# A nanobody against PAI 2

The target is protease synthase and sporulation protein PAI 2, from Rhodobacterales.

Target sequence: MHPNPAFRQADTARNIAFARAQGFGLLAVATGGAPLISHIPFLLSEDGTRAEFHLVRSNPIARLMSDPLPARLAVQGPHSYVSPDWYGVEDQVPTWNYVAVHLVGQVRLQPQERMRDLLDRQSAEFEARLAPKPEWRAEKMTPDVLERMMRQIVPCEMQVDEIAGTWKLGQNKPEDVRLRAADPLAAAGQGQEVEVLAGLMREPPA

Starting nanobody, numbered sequentially: QVQLQESGGGLVQPGGSLRLSCAASGTTSRLKVAGWYRQAPGKERELVASIILGVILEYAESVEGRFTISRDNVKNTLYLQMNSLKPEDTAMYYCRDISYNSWGQGTQVTVSS

Folding the sequences together gives this model.
């Protein structure tokens, strides 16, 4: 961490931008037993203080949300196993490199009349990423069918109190050692988005 | 397999502007982790600006506030908008798809009074 407090806020901005770019994560809530988890698409506000999503009405998490509920939204990014053989130096151990961001706060139900606006905004966000394909829009659906489907889901909001990021990219190693591992990781990595992870290893964010 | 073609370089007076373009072709490049580098005569190649996942922007201290990196996902093109150019910005500018470790051939920028 940079010792200047102003750069701690810049680290938060990078984590916000990452979470917004991903738009999909693991919503977890504590119980008396094993945590409840749902994998959800979401929208995050530019300042990182509000996340919006929806749940199926029968979802156990939704049933707990009569009052605001403590929750964590874990946003997983690129990740891969890193063989110690890829470093080209002795006395290295196996590890996993990865990027992940956690949003921590409270979730609550939103008024049902906000459901259509949320769906329109979510679909627009993800459809834009499929350019040049023409964007799908809800107007393509039979209105009666759309209305019935919307009644089965509930709009939700997280008030985000904390954002924590992990960018484990081999920054603790000499640059040449890190760079040497990036090529074989890109070629033979055992994770997701390994080419993106290799790029991050070549040029770690400051 | 990934091919990068830079354009937009040239001669410009101090205080002027240029917009560099880098068109990616040849299959799989999405410029998800990509950047602009420059190399002045007698100097080592340095990172000028990078973009991560289309949204996370990084800049060299010497160009912050004057240069803007962006990506057009539809055209699969990386841009560098260069404003308030100074003689010390004179260099060969290279596009790199960092995910695939691929380089363009470069485009010359010369800032001269």
């Amino acid at each position: 961490m940079h010792p200047n407090p102003a750069f701690r806020q810049a680290d938060t901005a990078r984590n916000i931008a990452f979470a917004r770019a991903q738009g999909f994560g693991l919503l977890a809530v504590a119980t008396g037993g094993a945590p409840l988890i749902s994998h959800i698409p979401f929208l995050l506000s530019e300042d990182g203080t509000r996340a919006e999503f929806h749940l199926v009405r029968s979802n156990p998490i939704a049933r707990l949300m009569s009052d605001p509920l403590p929750a964590r939204l874990a946003v997983q990014g690129p990740h891969s196993y890193v063989s110690p053989d890829w470093y080209g130096v002795e006395d290295q151990v196996p590890t996993w490199n990865y990027v992940a961001v956690h949003l921590v706060g409270q979730v609550r139900l939103q008024p049902q009349e906000r459901m259509r606006d949320l769906l329109d905004r979510q679909s627009a966000e993800f459809e834009a990423r499929l350019a040049p394909k023409p964007e799908w829009r809800a107007e393509k659906m039979t209105p009666d069918v759309l209305e019935r489907m919307m009644r089965q889901i509930v709009p939700c909001e997280m008030q985000v109190d904390e954002i924590a990021g992990t960018w484990k990219l081999g920054q603790n190693k000499p640059e040449d050692v890190r760079l040497r591992a990036a090529d074989p990781l890109a070629a033979a990595g055992q994770g997701q988005e390994v080419e993106v992870l290799a790029g991050l290893m070549r040029e770690p964010p400051a | 397999q990934v091919q990068l073609q830079e354009s937009g370089g040239g001669l410009v007076q101090p205080g002027g502007s240029l917009r560099l373009s880098c068109a990616a072709s040849g299959t799989t490049s999405r410029l998800k982790v990509a950047g602009w580098y420059r190399q002045a005569p007698g100097k080592e190649r340095e990172l000028v600006a990078s973009i991560i996942l289309g949204v996370i922007l990084e800049y060299a201290e010497s160009v912050e506030g004057r240069f803007t990196i962006s990506r057009d996902n539809v055209k699969n093109t990386l841009y560098l908008q260069m404003n308030s150019l100074k003689p010390e910005d004179t260099a060969m500018y290279y596009c790199r798809d960092i995910s695939y470790n691929s380089w363009g051939q470069g485009t010359q920028v010369t800032v001269s009074s």

All structures, and the effect of every substitution, are computed predictions rather than measurements.

## CDR3 and the target's 195–203 stretch

The first variant is I98L. Binder I98, in CDR3, rests against target G199, R202 and E203, and its backbone hydrogen-bonds to R202. Predicted affinity improves, and this becomes the working design. Leucine keeps everything but the packing against R202, while framework L47 reaches target E203 and the CDR2 contacts rearrange. Branching farther from the backbone may let the nanobody seat better.

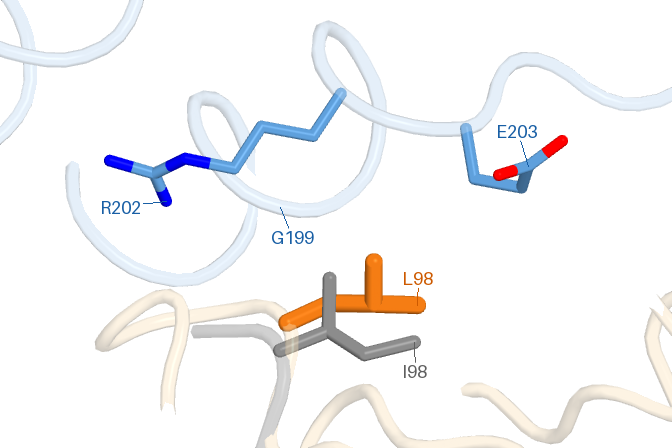
I98L beside target G199, R202 and E203, with the old side chain gray, the new one orange and target residues blue. Only one of the repeated predictions is pictured each time, with dashes for its possible hydrogen bonds; the text goes by what most predictions agree on, which may be fewer bonds.

Next come L53F, S99T and N101Q. Binder L53 grazes target F18, A21, Q22 and E193. S99 contacts target E195, hydrogen-bonding to its backbone and, through its own backbone, to R202, which N101 also touches. With these in place, the binder is predicted to fall far short of the working design. Its placement becomes uncertain, and no single substitution can be blamed.

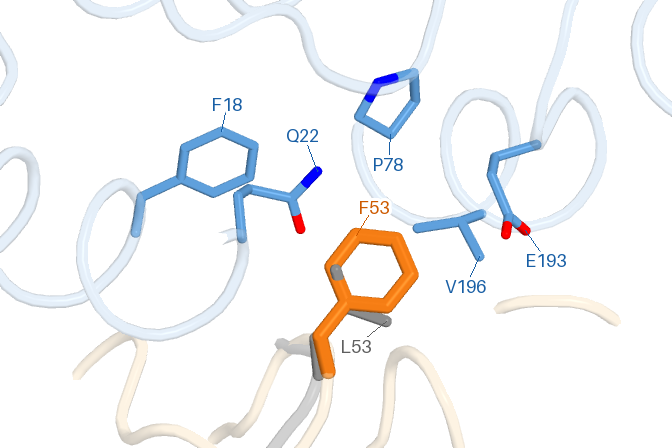
L53F near target F18, Q22 and E193.

V33F, L57M and S99H alter S99 along with binder V33, which meets target V196 and G199, and L57, which meets target R14, W167 and P205. The prediction is sharply reduced binding, without a dependable pose. Rings at 33 and 99 may crowd the target helix.

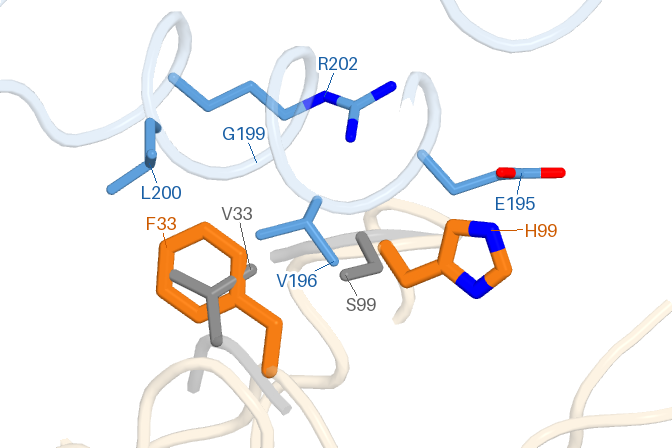
S99H and V33F by target E195, V196 and G199.

E58I, S99P and N101Q change the same CDR3 pair plus binder E58, which touches target P205 and hydrogen-bonds to the A206 backbone. This variant is modelled to bind far more loosely, in no reliable orientation. Isoleucine and proline both sacrifice hydrogen-bonding groups, which could contribute.

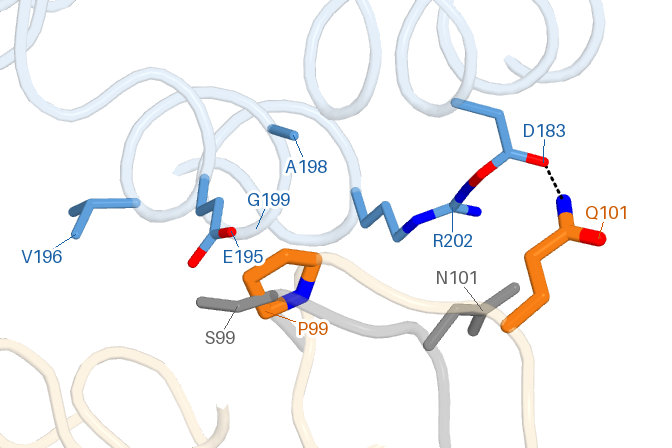
S99P and N101Q near target E195 and R202.

L57R and L98D replace the binder leucines lying against target R14, W167 and P205, and against G199 and E203, respectively. The mutant should bind much less avidly, and its pose is unresolved. Repulsion is plausible, since arginine would approach target R14 and aspartate target E203.

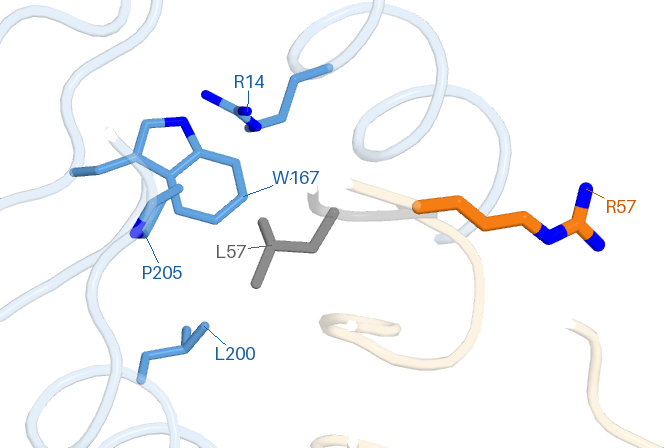
L57R, laid onto the earlier design's pose, beside target R14, W167 and P205.

## Around target R202 and E203

N101Y changes only the binder asparagine resting on target R202. Predicted affinity worsens greatly, and no trustworthy complex emerges. The ring may be too large here, though one modest contact hardly explains such a loss.

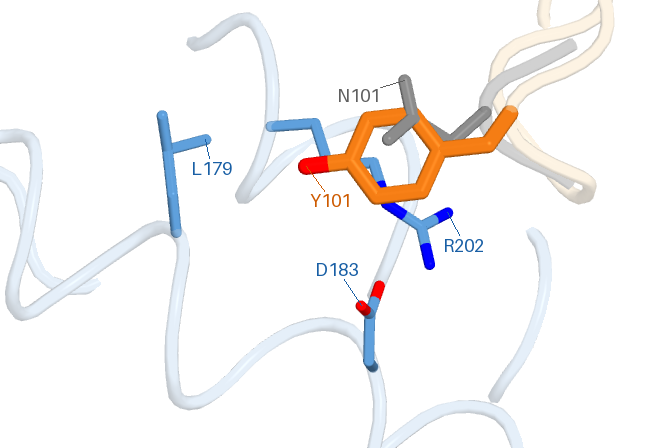
N101Y near target L179, D183 and R202.

E58D, L98Y and N101R alter the binder's contacts with target P205 and A206, G199 and E203, and R202, respectively. The binder is expected to underperform the working design badly, and cannot be placed with confidence. Arginine beside target R202 is one suspect, added bulk at 98 another.

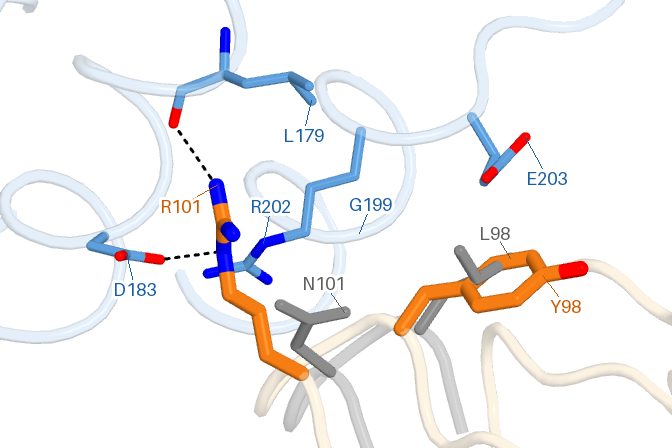
L98Y and N101R near target G199, R202 and E203.

R96K and N101D both sit near target R202. Binder N101 touches it, while R96 salt-bridges to target E203 despite R202's nearby positive charge. Computed binding drops steeply, leaving the pose in doubt. The charges look reasonable, so lysine's shorter reach or the loss of asparagine may matter more.

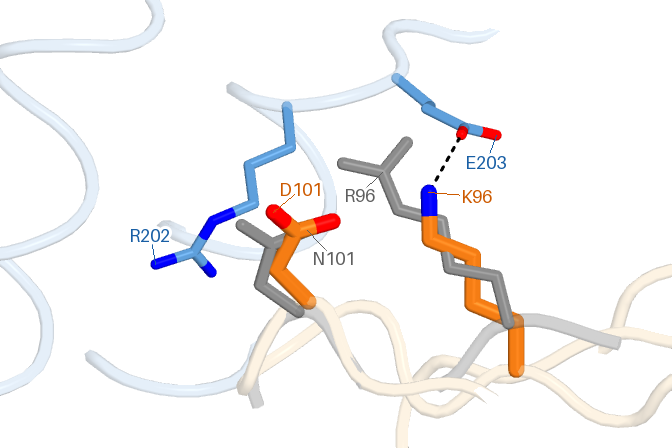
R96K and N101D beside target R202 and E203.

R96G alone removes the binder side chain that pairs with target E203. The variant is predicted to bind more loosely, again without a settled pose. The salt bridge seems to be worth more than relief from the repulsion with target R202.

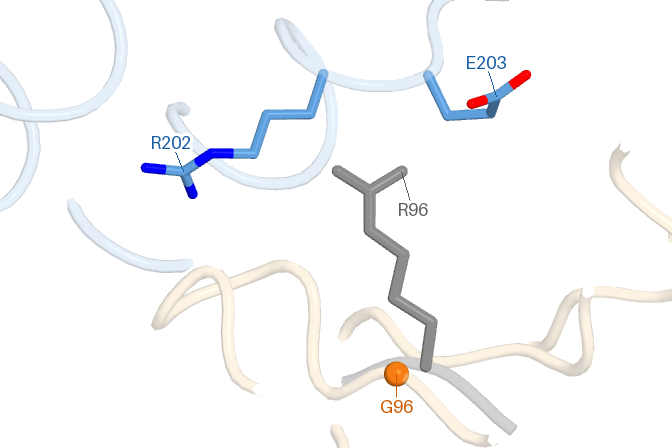
R96G beside target R202 and E203.

L98I and S99G restore the binder's original isoleucine against target G199 and E203 and strip the serine touching E195. This mutant should bind less avidly than the working design. Both backbone bonds to target R202 survive, but G99 leaves target E195, which binder K32 now salt-bridges, and L47 loses target E203. Undoing the earlier leucine gain probably explains at least part.

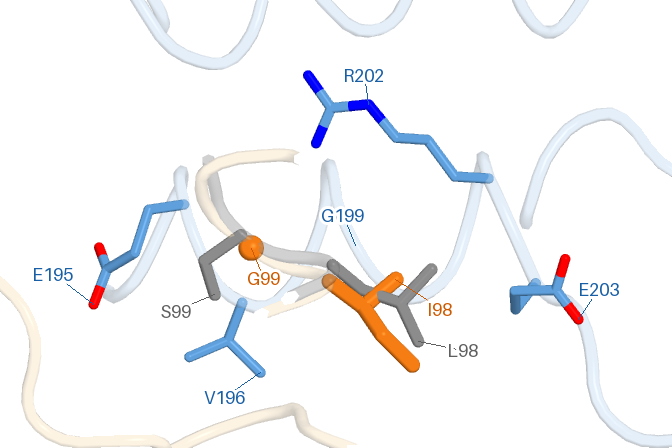
L98I and S99G along target E195, G199, R202 and E203.

## CDR2 and the neighbouring loops

I52L comes with S99A. Binder I52 lies against target F18, V196 and L200, while S99 hydrogen-bonds to the target's E195 backbone. Predicted affinity improves, and both substitutions enter the working design. L52 trades V196 for W167, and binder K32 gains a salt bridge to target E193, although E58 lets go of target P205 and A206. A99 retains the E195 contact and the backbone bond to R202, so the serine hydroxyl looks dispensable. Either substitution could be responsible for the gain.

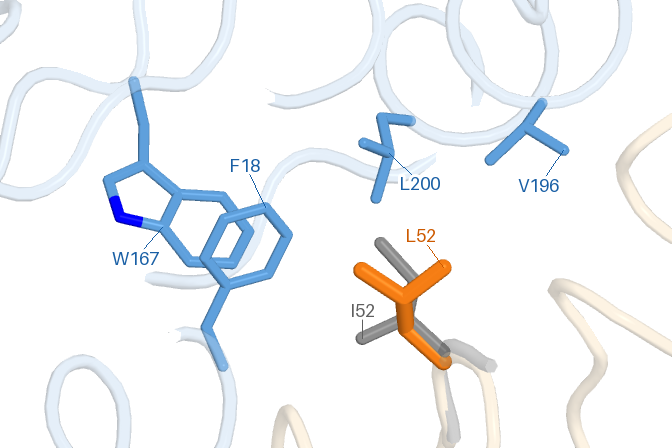
I52L among target F18, W167, V196 and L200.

V33I, L53Y and V55A follow. Binder V33 meets target V196 and G199, L53 only skims A21 and Q22, and V55 rests on A17. With these in place, the binder is predicted to outbind the working design, and all three are kept. I33 additionally reaches target L200, Y53 lies against F18, E193 and V196 and hydrogen-bonds to E193, and A55 just brushes A17. Binder I56 settles onto target A17 and F18, and E58 pairs with target R14 as L57 leaves it. Fuller hydrophobic packing probably helps, though the credit cannot be divided.

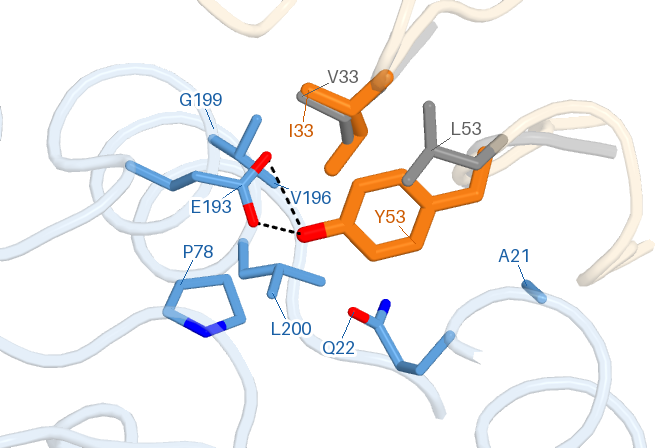
L53Y and V33I near target E193, V196, G199 and L200.

I56S and L98Y replace the binder residues covering target A17 and F18, and G199 and E203. The predicted result is much weaker binding. S56 scarcely reaches A17. Y98 keeps leucine's contacts, but binder Y37 and L47 lose target E203, and L52 loses target L200. Lost hydrophobic cover and a ring wedging the framework away could both contribute.

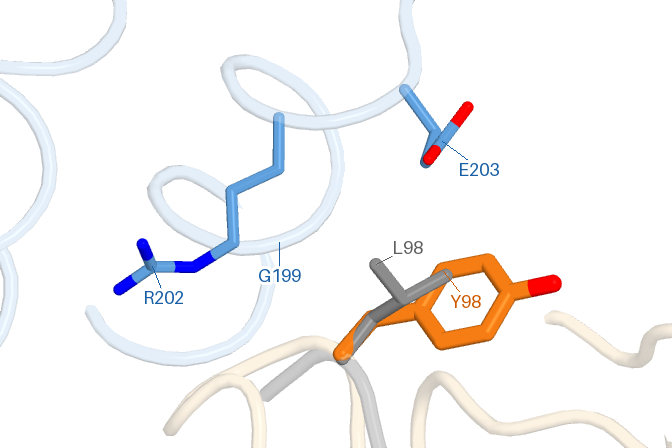
L98Y against target G199, R202 and E203.

Y53L, A55V and A99N affect binder Y53, on target F18, E193 and V196; A55, just beside A17; and A99, on E195. This variant is modelled to bind far more loosely. L53 merely grazes target A21 and Q22, V55 contacts A17 and A21, and binder K32 loses target E193. N99 keeps alanine's contacts, so the missing tyrosine is a likely but unproven cause.

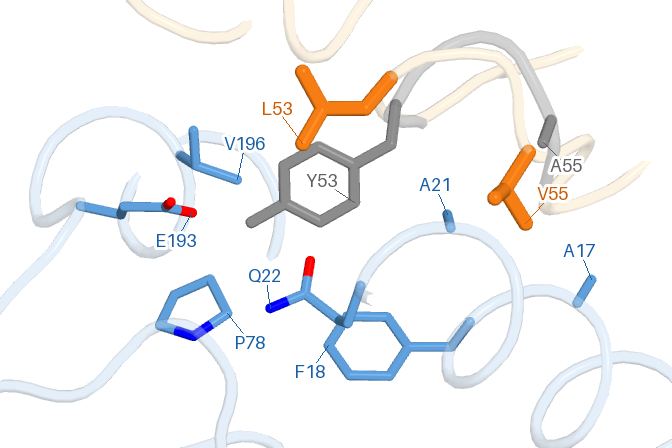
Y53L and A55V near target A17, F18, A21 and E193.

## The charge pair at target E203

R96S replaces the binder arginine salt-bridged to target E203. The mutant should bind much less avidly than the working design. Serine makes no stable target contact, and binder L98 also loses E203. As with glycine, the likely cost is the missing charge pair.

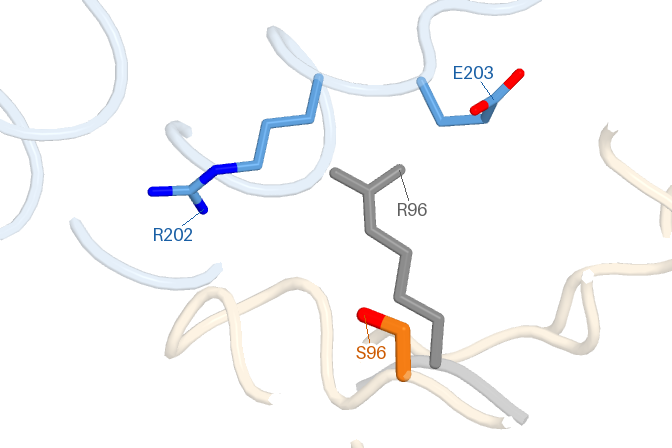
R96S beside target R202 and E203.

## What this target wants

The best design carries V33I, I52L, L53Y, V55A, I98L and S99A. It is predicted to bind far better than the starting nanobody, with a confidently modelled interface.

Final sequence: QVQLQESGGGLVQPGGSLRLSCAASGTTSRLKIAGWYRQAPGKERELVASILYGAILEYAESVEGRFTISRDNVKNTLYLQMNSLKPEDTAMYYCRDLAYNSWGQGTQVTVSS

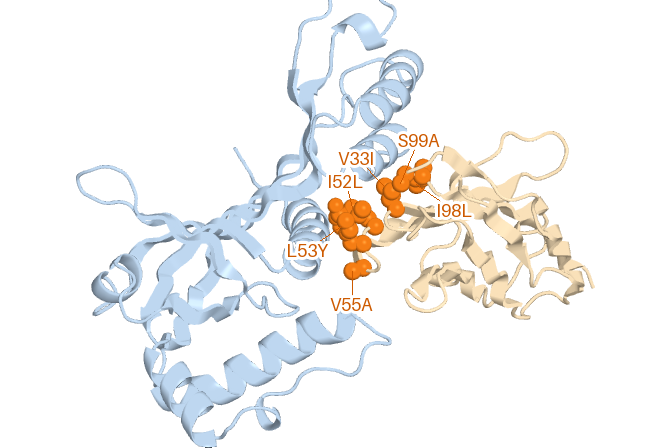
The final complex, with the target pale blue, the binder pale orange and side chains differing from the start as orange spheres.

The predictions favor aliphatic binder residues at 33, 52 and 98, covering target V196, G199, L200 and W167, with leucine preferred to isoleucine at 98. They also favor binder Y53 against target F18 and E193, and I56 over A17 and F18, although these were only varied in combination. Around this core, binder R96 and Y37 hold target E203, K32 pairs with E193, E58 pairs with R14, and the backbone at 98 and 99 bonds to R202.

The clearest things to avoid are shortening binder R96 to glycine or serine and putting tyrosine at 101. More tentatively, the predictions favor alanine at 99 and asparagine at 101, and disfavor rings at 33 or 98 and new charges facing like charges on the target.